# Side-chain swaps in a minibinder against a bacterial Fic family protein

The target was a Fic family protein from bacteria.

Target sequence: MKPTEINDRKYFQEYHKRIGKNVEALWKNADLKNGKVELMYHIISSAVYSSNIEGNPLDLNSYMNFRLAKRKATKMEKEIKDLEQAYEFAKVHAFSEKNFLQAHEKLSATYLIKSKRGKYRTGKIGVFSESGLVYLAVEPELVKKEMKLFFASLKKILKEKLNTEKAFYFASLYHLKFVHIHPFADGNGRAARLLEKWFLAKFLGVNAWKISSEQFYKEHQQEYYNNINLGVNYYELNYDKCLPFLEMLPKALKKN

Starting minibinder: MKKITLKEFKKLLKKYSPDEMEEYTDEQIERMHKMFNKSMNKEQIEELFKFLAKNGIFSFGRW

Folding the sequences together gives this model.
């Protein structure tokens, strides 16, 4: 079944039973508005850990030292800086398809040629692990159609008044749907993790940007990949197995 | 299991995906090399690249 054909509310009752009933308490107990750490540090941390998931080995301390230096960035530092700038852009702009494409243009500037930045792919893409091809994404000819359906559904949800539980549920569900469409030539994982926070911030405000979801996904990277993997291609995805992935986002509120 | 060198990996990539290789940065190629080298030998990587070329799969994604 394609992600754009699922009933987006189908899994909410089971989500509520498993973790959703606790989400409001987890959010309040995290107390992020009164946290000791500045929002800018959280944004930097998000950019570093999201890049680490993609294989960039630069740790948070090394990147912070680069930010204090007045020298030219290496490619690894530039990738993180580009992603940081995409997070800063998202923080001050409404979540929309147009702005999301602009954020992808920013985050991908080091590793995609200009014609592919902020543009949906025109070629086939596979998702790979160390053992080879694990998932074949939708045909490039259909990407624009699937993304139109994705954002049409998302736009309706963005107009609703969501409580904290539903904000977390839909943020993680739309992260999952997005990575299964895999609409860019590169940067899909980083874009998905940005999309998730951007969605949360729409409903929970600026303190949503302080959630350490990217660090949690990096620290549980094999689980993160296993929980996203719901089938071998776009047409054979089993979303009845989606709850382990959806539960990860509230669990990130318990980190450390 | 014998690890493929980065030089050998680039040769295979150029052999099976020459036009696409021009779009990859050195960093992207190095990351692909490190990922596949964890669990695949040279022969397995070459068979993968043959399969991808036959099926027209141009981009290497991660979750």
């Amino acid at each position: 079944m394609k992600p754009t054909e699922i009933n987006d509310r189908k899994y909410f009752q089971e989500y509520h039973k498993r973790i959703g009933k606790n989400v409001e308490a987890l959010w309040k107990n995290a107390d992020l508005k009164n946290g000791k750490v500045e929002l800018m540090y959280h944004i930097i941390s998000s950019a570093v850990y999201s890049s680490n998931i993609e294989g960039n080995p630069l740790d948070l301390n090394s990147y912070m030292n680069f930010r204090l230096a007045k020298r030219k960035a290496t490619k690894m530092e530039k990738e993180i800086k580009d992603l940081e700038q995409a997070y800063e852009f998202a923080k001050v702009h409404a979540f929309s398809e147009k702005n999301f494409l602009q954020a992808h243009e920013k985050l991908s500037a080091t590793y995609l040629i200009k014609s592919k930045r902020g543009k949906y792919r025109t070629g086939k893409i596979g998702v790979f692990s160390e053992s080879g091809l694990v998932y074949l994404a939708v045909e490039p000819e259909l990407v624009k159609k699937e993304m139109k359906l994705f954002f049409a559904s998302l736009k309706k949800i963005l107009k609703e008044k969501l409580n904290t539980e539903k904000a977390f549920y839909f943020a993680s569900l739309y992260h999952l749907k997005f990575v299964h469409i895999h609409p860019f030539a590169d940067g899909n994982g980083r874009a998905a993790r940005l999309l998730e926070k951007w969605f949360l911030a729409k409903f929970l405000g600026v303190n949503a940007w302080k959630i350490s979801s990217e660090q949690f996904y990096k620290e549980h990277q094999q689980e993160y990949y296993n929980n996203i993997n719901l089938g071998v291609n776009y047409y054979e995805l089993n979303y009845d197995k989606c709850l382990p992935f959806l539960e990860m986002l509230p669990k990130a509120l318990k980190k450390n | 299991m014998k690890k493929i060198t980065l030089k050998e990996f680039k040769k295979l990539l150029k052999k099976y995906s020459p036009d696409e290789m021009e779009e990859y940065t050195d960093e992207q190629i190095e990351r692909m090399h490190k990922m596949f080298n964890k669990s695949m030998n040279k022969e397995q990587i070459e068979e993968l690249f043959k399969f991808l070329a036959k099926n027209g799969i141009f981009s290497f994604g991660r979750w």

All structures and binding effects described here were computed rather than measured, and they may be mistaken.

Trial 1. By the predictions, D19E + F60I appeared to compromise binding severely, so the starting design remained the parent sequence. Binder position 19 made no lasting contact in either form. On the binder's strand, Ile60 still lay against target Phe128, as Phe60 had, but may have fitted it less well without an aromatic ring. Binder Glu27 also left target Lys75 and approached the like-charged Glu79. Neither swap was tested alone.

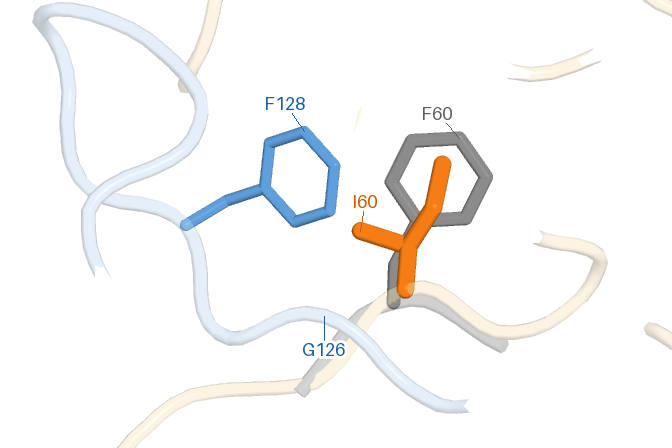
F60I beside target Gly126 and Phe128, with the old side chain in gray, the new one in orange and the target's residues in blue. Dashes in these pictures mark polar contacts in a single prediction; the text goes by what most predictions agree on, which may be fewer bonds.

Trial 2. With K2R + S39K, predicted binding improved, and the variant became the parent sequence. Binder position 2 stayed clear of the target. In the third helix, Ser39 had simply rested against target Glu130, whereas Lys39 added a salt bridge to it, as did the neighbouring Lys38. Pairing positive charges with this acidic loop residue was the likelier source of the gain, although the swaps were not separated.

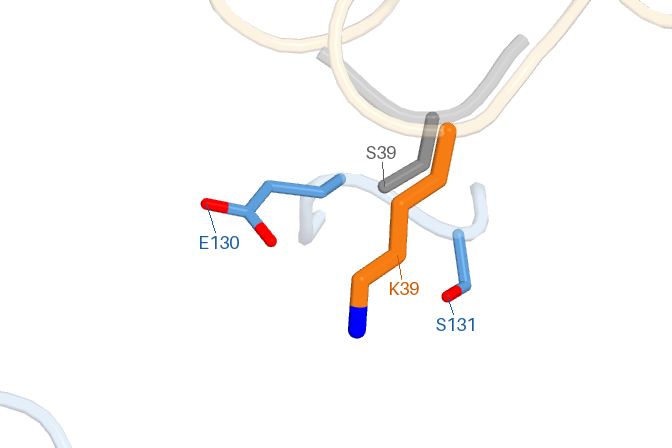
S39K with target Glu130 and Ser131.

Trial 3. The variant R31V + L48P fell far below the parent sequence in predicted affinity and was dropped. No reliable bound arrangement emerged, so its contacts could not be read. In the parent, binder Arg31 had touched target Gly55 and Asn56 and formed a salt bridge with Glu79, while binder Leu48 had met target Phe128. Valine could not supply the charge, and proline may have disrupted the fourth helix.

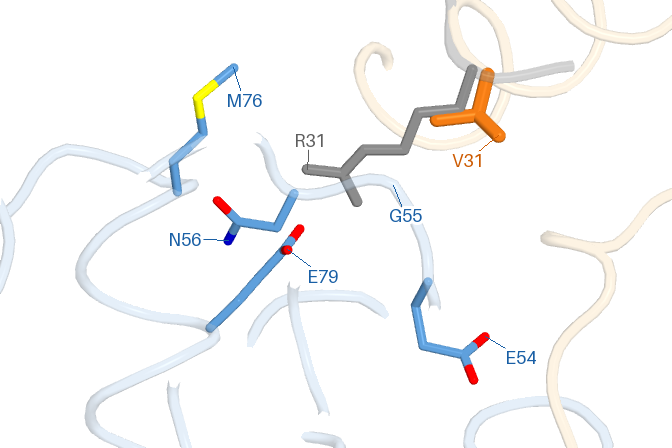
R31V, laid onto the earlier design's pose, with target Glu54, Gly55, Asn56, Met76 and Glu79.

Trial 4. In the model, N55M + I57Q appeared to weaken binding, and the pair was discarded. Binder Met55 kept the backbone hydrogen bond that Asn55 had made with target Lys124. In the following loop, Ile57 had nestled against target Lys124 and Leu136, but Gln57 only grazed Lys124. Binder Phe58 moved onto that patch, while Arg62 lost its hydrogen bond to target Tyr225. A polar amide may have been a poor replacement for a hydrophobic side chain at position 57.

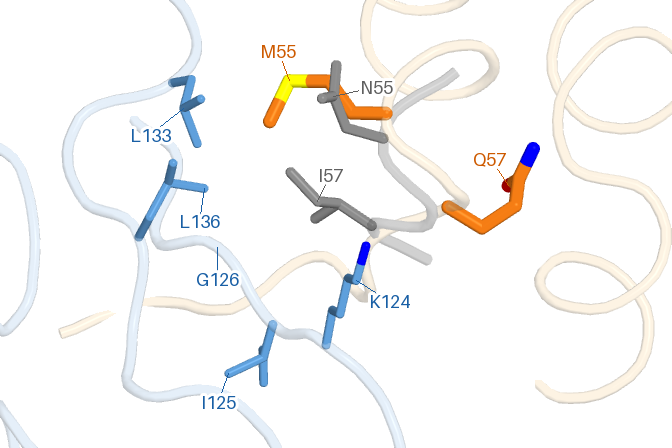
I57Q and N55M with target Lys124, Ile125, Gly126, Leu133 and Leu136.

Trial 5. As for E27I + G61S, computed binding improved, and both swaps entered the parent sequence. In the third helix, Glu27 had touched target Lys75, while Ile27 also reached Thr110 and Tyr111. On the strand, Ser61 preserved glycine's backbone hydrogen bonds with target Gly126 and Phe128, added contacts with Ile125 and His182, and hydrogen-bonded to the histidine. Binder Thr25 also gained a hydrogen bond to the backbone of target Tyr111. Either the wider nonpolar contact or the new hydroxyl could have helped.

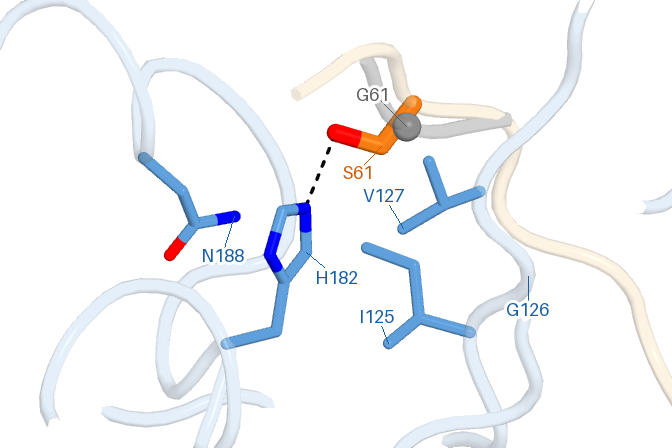
G61S with target Ile125, Gly126, Val127, His182 and Asn188.

Trial 6. The variant E20I + M35L roughly matched the parent sequence in predicted affinity and was not kept. Binder position 20 had no persistent partner before or after. In the third helix, Leu35 covered the same target residues as Met35, namely Phe128, Ser129 and Glu130, as suited an exchange between hydrophobic side chains of similar size. Elsewhere, binder Gln28 gained contact with target Tyr111 and binder Glu23 lost contact with target Ile113.

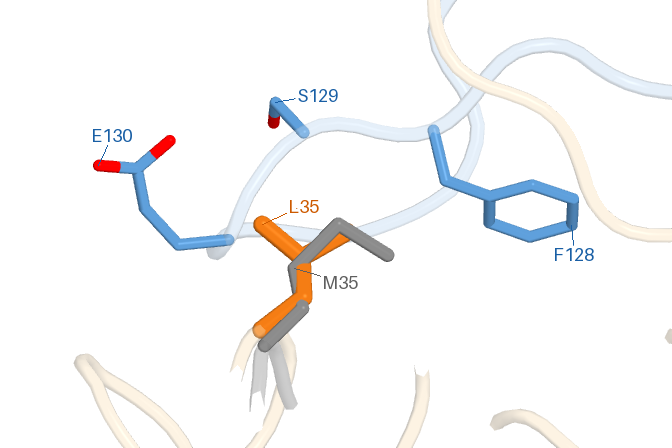
M35L with target Phe128, Ser129 and Glu130.

Trial 7. According to the calculations, T25Y appeared to harm binding greatly, and threonine stayed. From a binder loop, Thr25 had hydrogen-bonded to the backbone of target Tyr111 and fitted against Tyr111 and Leu112. Tyr25 touched target Thr110 and Tyr111 but gave up that bond and the Leu112 contact, and binder Ile27 lost its hold on target Thr110 and Tyr111. The large ring probably displaced its neighbour from a site better suited to a short hydroxyl side chain.

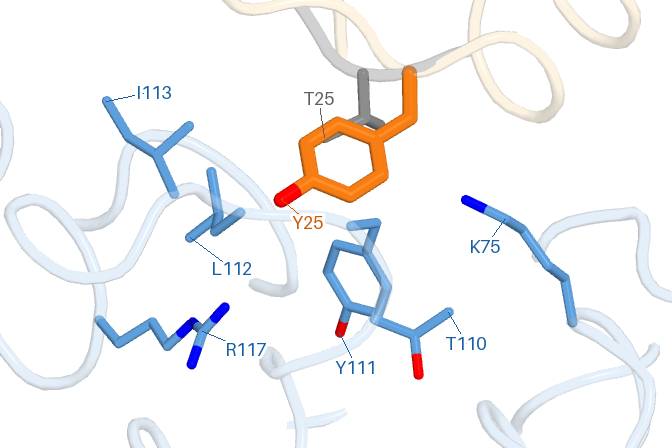
T25Y with target Lys75, Thr110, Tyr111, Leu112 and Ile113.

Trial 8. With I27S + M35A, modelled binding suffered heavily, and the parent sequence stood. The variant could not be placed on the target with confidence. Both swaps shrank hydrophobic side chains of the third helix: Ile27 had covered target Lys75, Thr110 and Tyr111, and Met35 had covered Phe128, Ser129 and Glu130. Loss of nonpolar surface was a plausible cause, though the share of each swap was unknown.

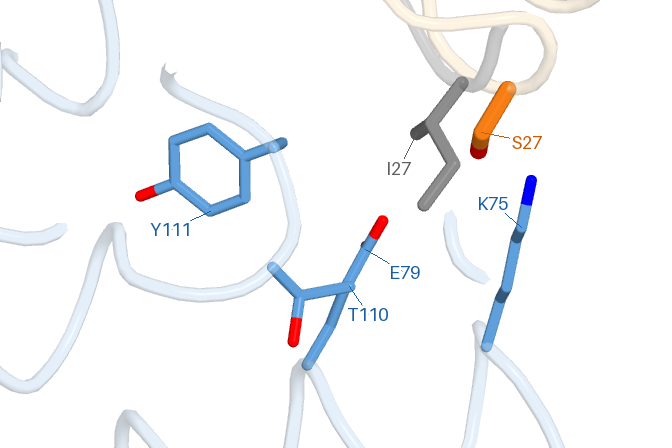
I27S with target Lys75, Glu79, Thr110 and Tyr111.

Trial 9. The variant R31I had far lower predicted affinity than the parent sequence and was set aside. Binder Arg31 had lain against target Asn56 and bridged to Glu79, despite the nearby positive charge of target Arg190. Ile31 merely brushed target Glu54 and Gly55, and binder residues 23, 25 and 27 each lost a contact. This single swap, consistent with trial 3, suggested that the site needed arginine's reach and charge.

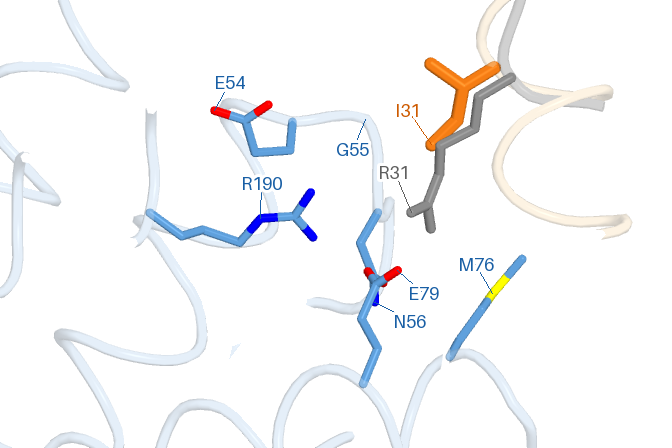
R31I with target Glu54, Gly55, Asn56, Glu79 and Arg190.

Trial 10. By the predictions, L52A + I57V appeared to be neutral, and neither swap was retained. Shortening Leu52 in the fourth helix all but removed its contact with target Phe128. Binder Val57, however, settled against that ring, leaving the Lys124 and Leu136 contacts that Ile57 had made, and binder Leu48 reached target Gly132. Hydrophobic repacking may have offset the losses.

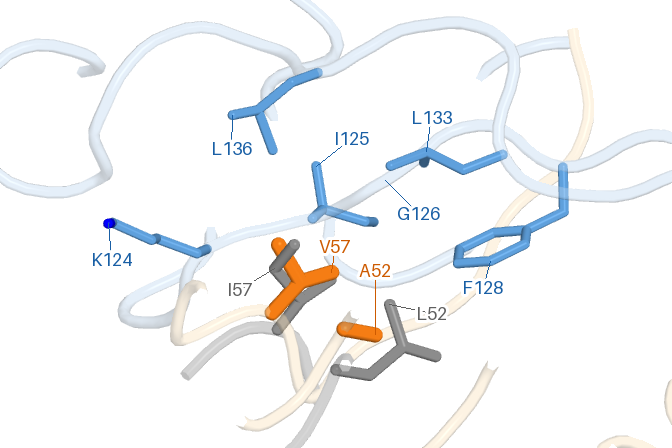
I57V and L52A with target Lys124, Gly126, Phe128, Leu133 and Leu136.

Trial 11. In the case of R62E, predicted binding suffered, so arginine stayed. Just beyond the binder's strand, Arg62 had leaned on target Tyr225. Glu62 made only glancing contact with target Ile53, Val127, Phe128, His182 and Tyr225, and binder Met35 lost contact with target Glu130. A carboxylate was probably ill suited to these largely nonpolar surroundings.

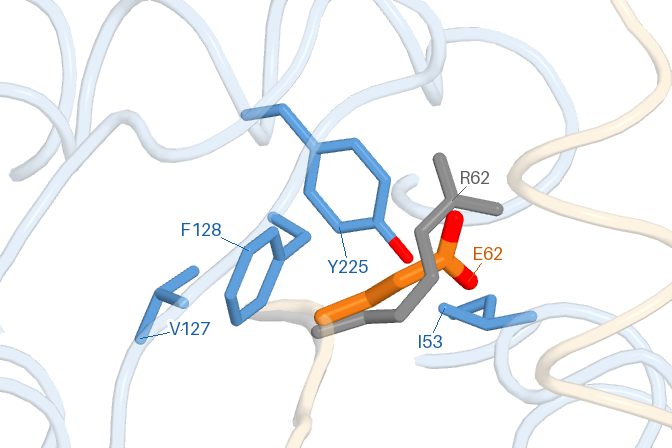
R62E with target Ile53, Val127, Phe128 and Tyr225.

Trial 12. The variant M35L exceeded the parent sequence in computed affinity and replaced it. Binder Leu35 met target Phe128, Ser129 and Glu130 just as methionine had, so the contacts did not explain the gain. Leucine's lower flexibility might have contributed. The same swap had been neutral alongside E20I in trial 6, which hinted that E20I had cancelled its benefit.

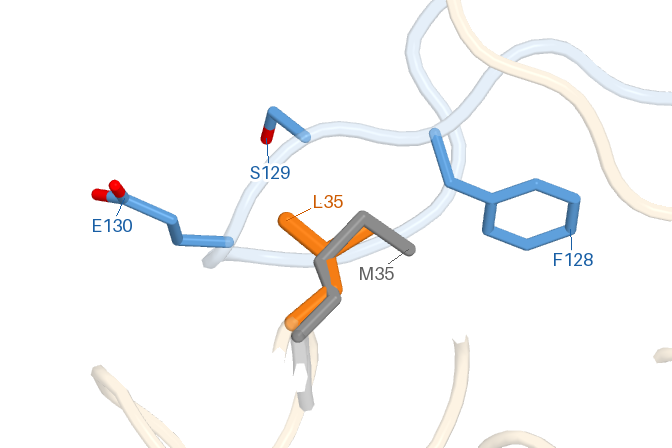
M35L with target Phe128, Ser129 and Glu130.

Trial 13. In the model, M32R + R62V appeared to compromise binding, and the pair was rejected. In the third helix, Arg32 formed a salt bridge with target Asp186, where Met32 had lacked a regular partner. Binder Arg62 had hydrogen-bonded to the backbone of target Phe128 and rested on Tyr225, whereas Val62 only skimmed these and nearby residues. The new salt bridge thus brought no net benefit, and this trial alone could not assign the loss to either swap.

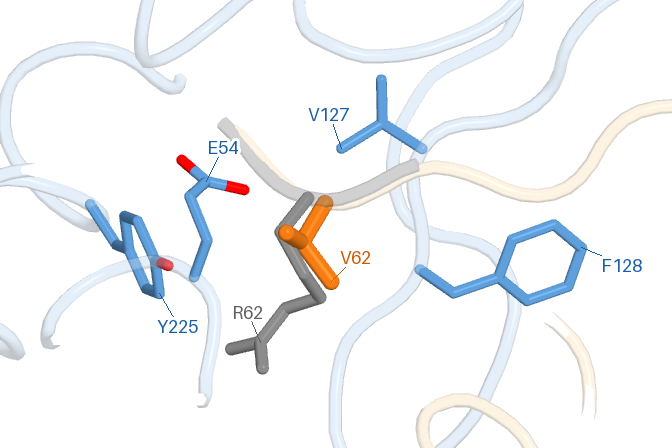
R62V with target Glu54, Val127, Phe128 and Tyr225.

Trial 14. With E23D + N55Q, predicted binding was essentially unaffected, and the parent sequence was kept. In the second helix, Asp23 preserved glutamate's contacts with target Ile113 and Lys116, including the salt bridge to the lysine. Binder Gln55 retained the backbone hydrogen bond to target Lys124, though binder Ser59 lost its own. The shorter acid seemed sufficient at position 23.

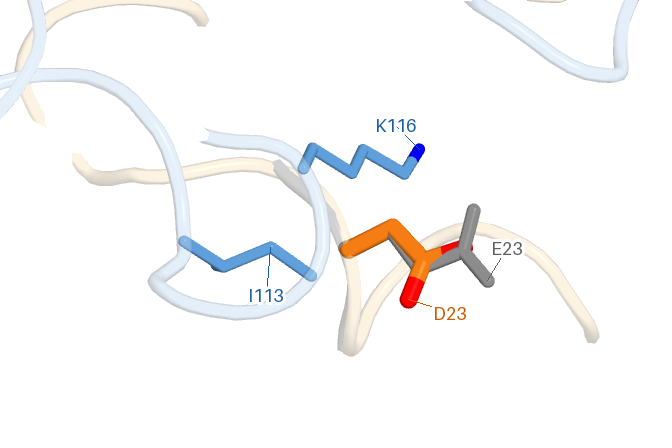
E23D with target Ile113 and Lys116.

Trial 15. The variant N55Q + R62V was about level with the parent sequence in modelled affinity and was not adopted. Binder Gln55 again held the backbone bond to target Lys124. Binder Val62 lacked arginine's hydrogen bond to target Phe128 but this time sat firmly against Tyr225. Arginine therefore seemed dispensable when that contact survived, which cast some suspicion on M32R in trial 13.

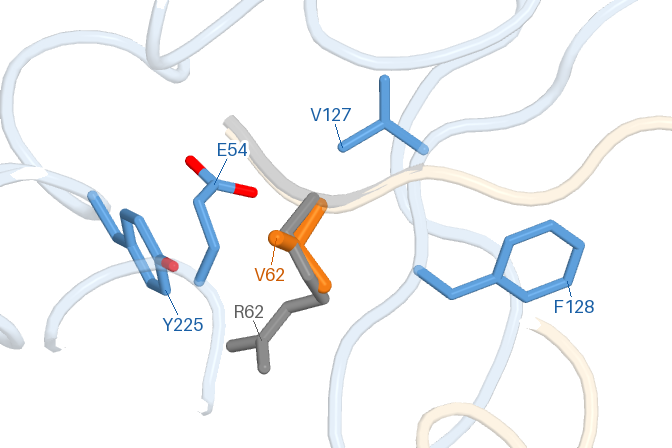
R62V with target Glu54, Val127, Phe128 and Tyr225.

Trial 16. According to the calculations, F51W + F58L appeared to weaken binding, and both phenylalanines stayed. In the fourth helix, Trp51 made fuller contact with target Leu133 than Phe51 had. Loop position 58 only grazed target Lys124 in either form, and binder Ile27 lost contact with target Met76. These small changes did not clearly account for the decline.

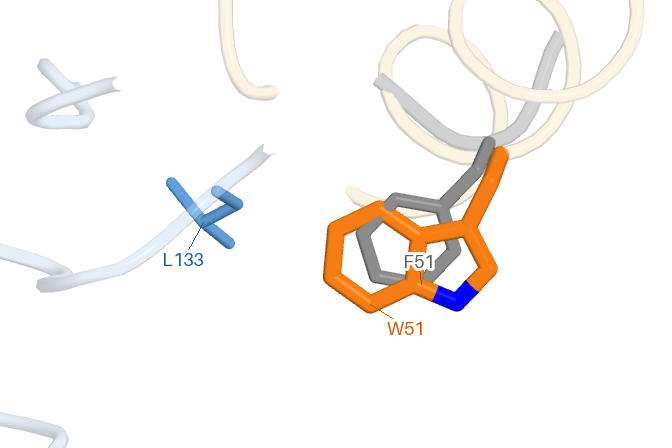
F51W with target Leu133.

Trial 17. As for N55Q alone, computed binding was about unchanged, and asparagine remained. At the end of the fourth helix, Gln55 kept the backbone hydrogen bond with target Lys124, while binder Ser59 lost its backbone bond to the same residue. Asparagine, methionine and glutamine had all supported the bond from position 55, suggesting that it depended little on the side chain.

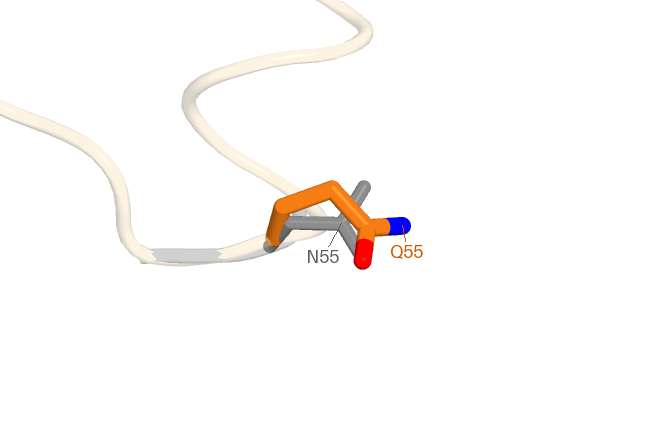
N55Q, with no target residue close enough to be drawn.

The best design was the parent sequence established in trial 12, carrying K2R + E27I + M35L + S39K + G61S. It was predicted to bind far better than the starting design, with a confidently modelled interface.

Final sequence: MRKITLKEFKKLLKKYSPDEMEEYTDIQIERMHKLFNKKMNKEQIEELFKFLAKNGIFSFSRW

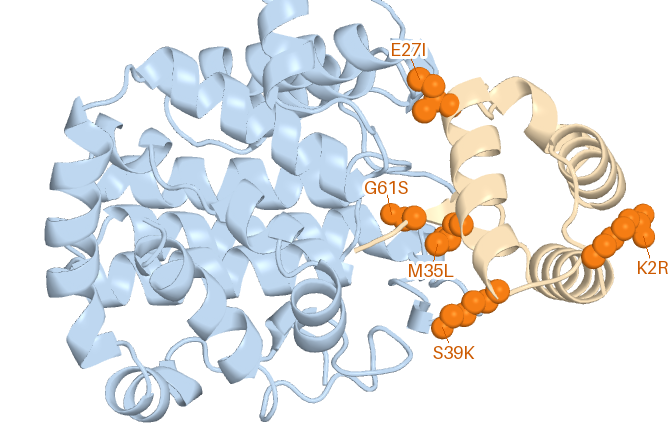
The final complex, with the target in pale blue, the binder in pale orange and the side chains that differ from the start as orange spheres.

The predictions favored a binder strand paired with the backbone of target residues 124 to 128, with serine at binder position 61 bonding to target His182. They favored hydrophobic cover for target Phe128, supplied by binder Leu35, Phe36, Leu48, Leu52 and Phe60, and a hydrophobic residue at binder position 57. Binder Trp63 lay among target Val127, Tyr135, Val179, His180, Tyr225, Ile228 and Asn229, but its importance was never tested.

Along the binder's helices and their connecting loop, the preferred set was an acid at 23 for target Lys116, a small threonine at 25 and an isoleucine at 27 for the Tyr111 region, arginine at 31 for Glu79, and lysines at 38 and 39 for Glu130. Binder position 55 accepted either amide, and position 62 could accept valine.

The clearest things to avoid were a bulky ring at binder position 25, a short hydrophobic residue at 31 and an acid at 62. On the less certain evidence of paired swaps, the predictions also disfavored shrinking 27 and 35 together, proline at 48, glutamine at 57 and loss of the aromatic ring at 60.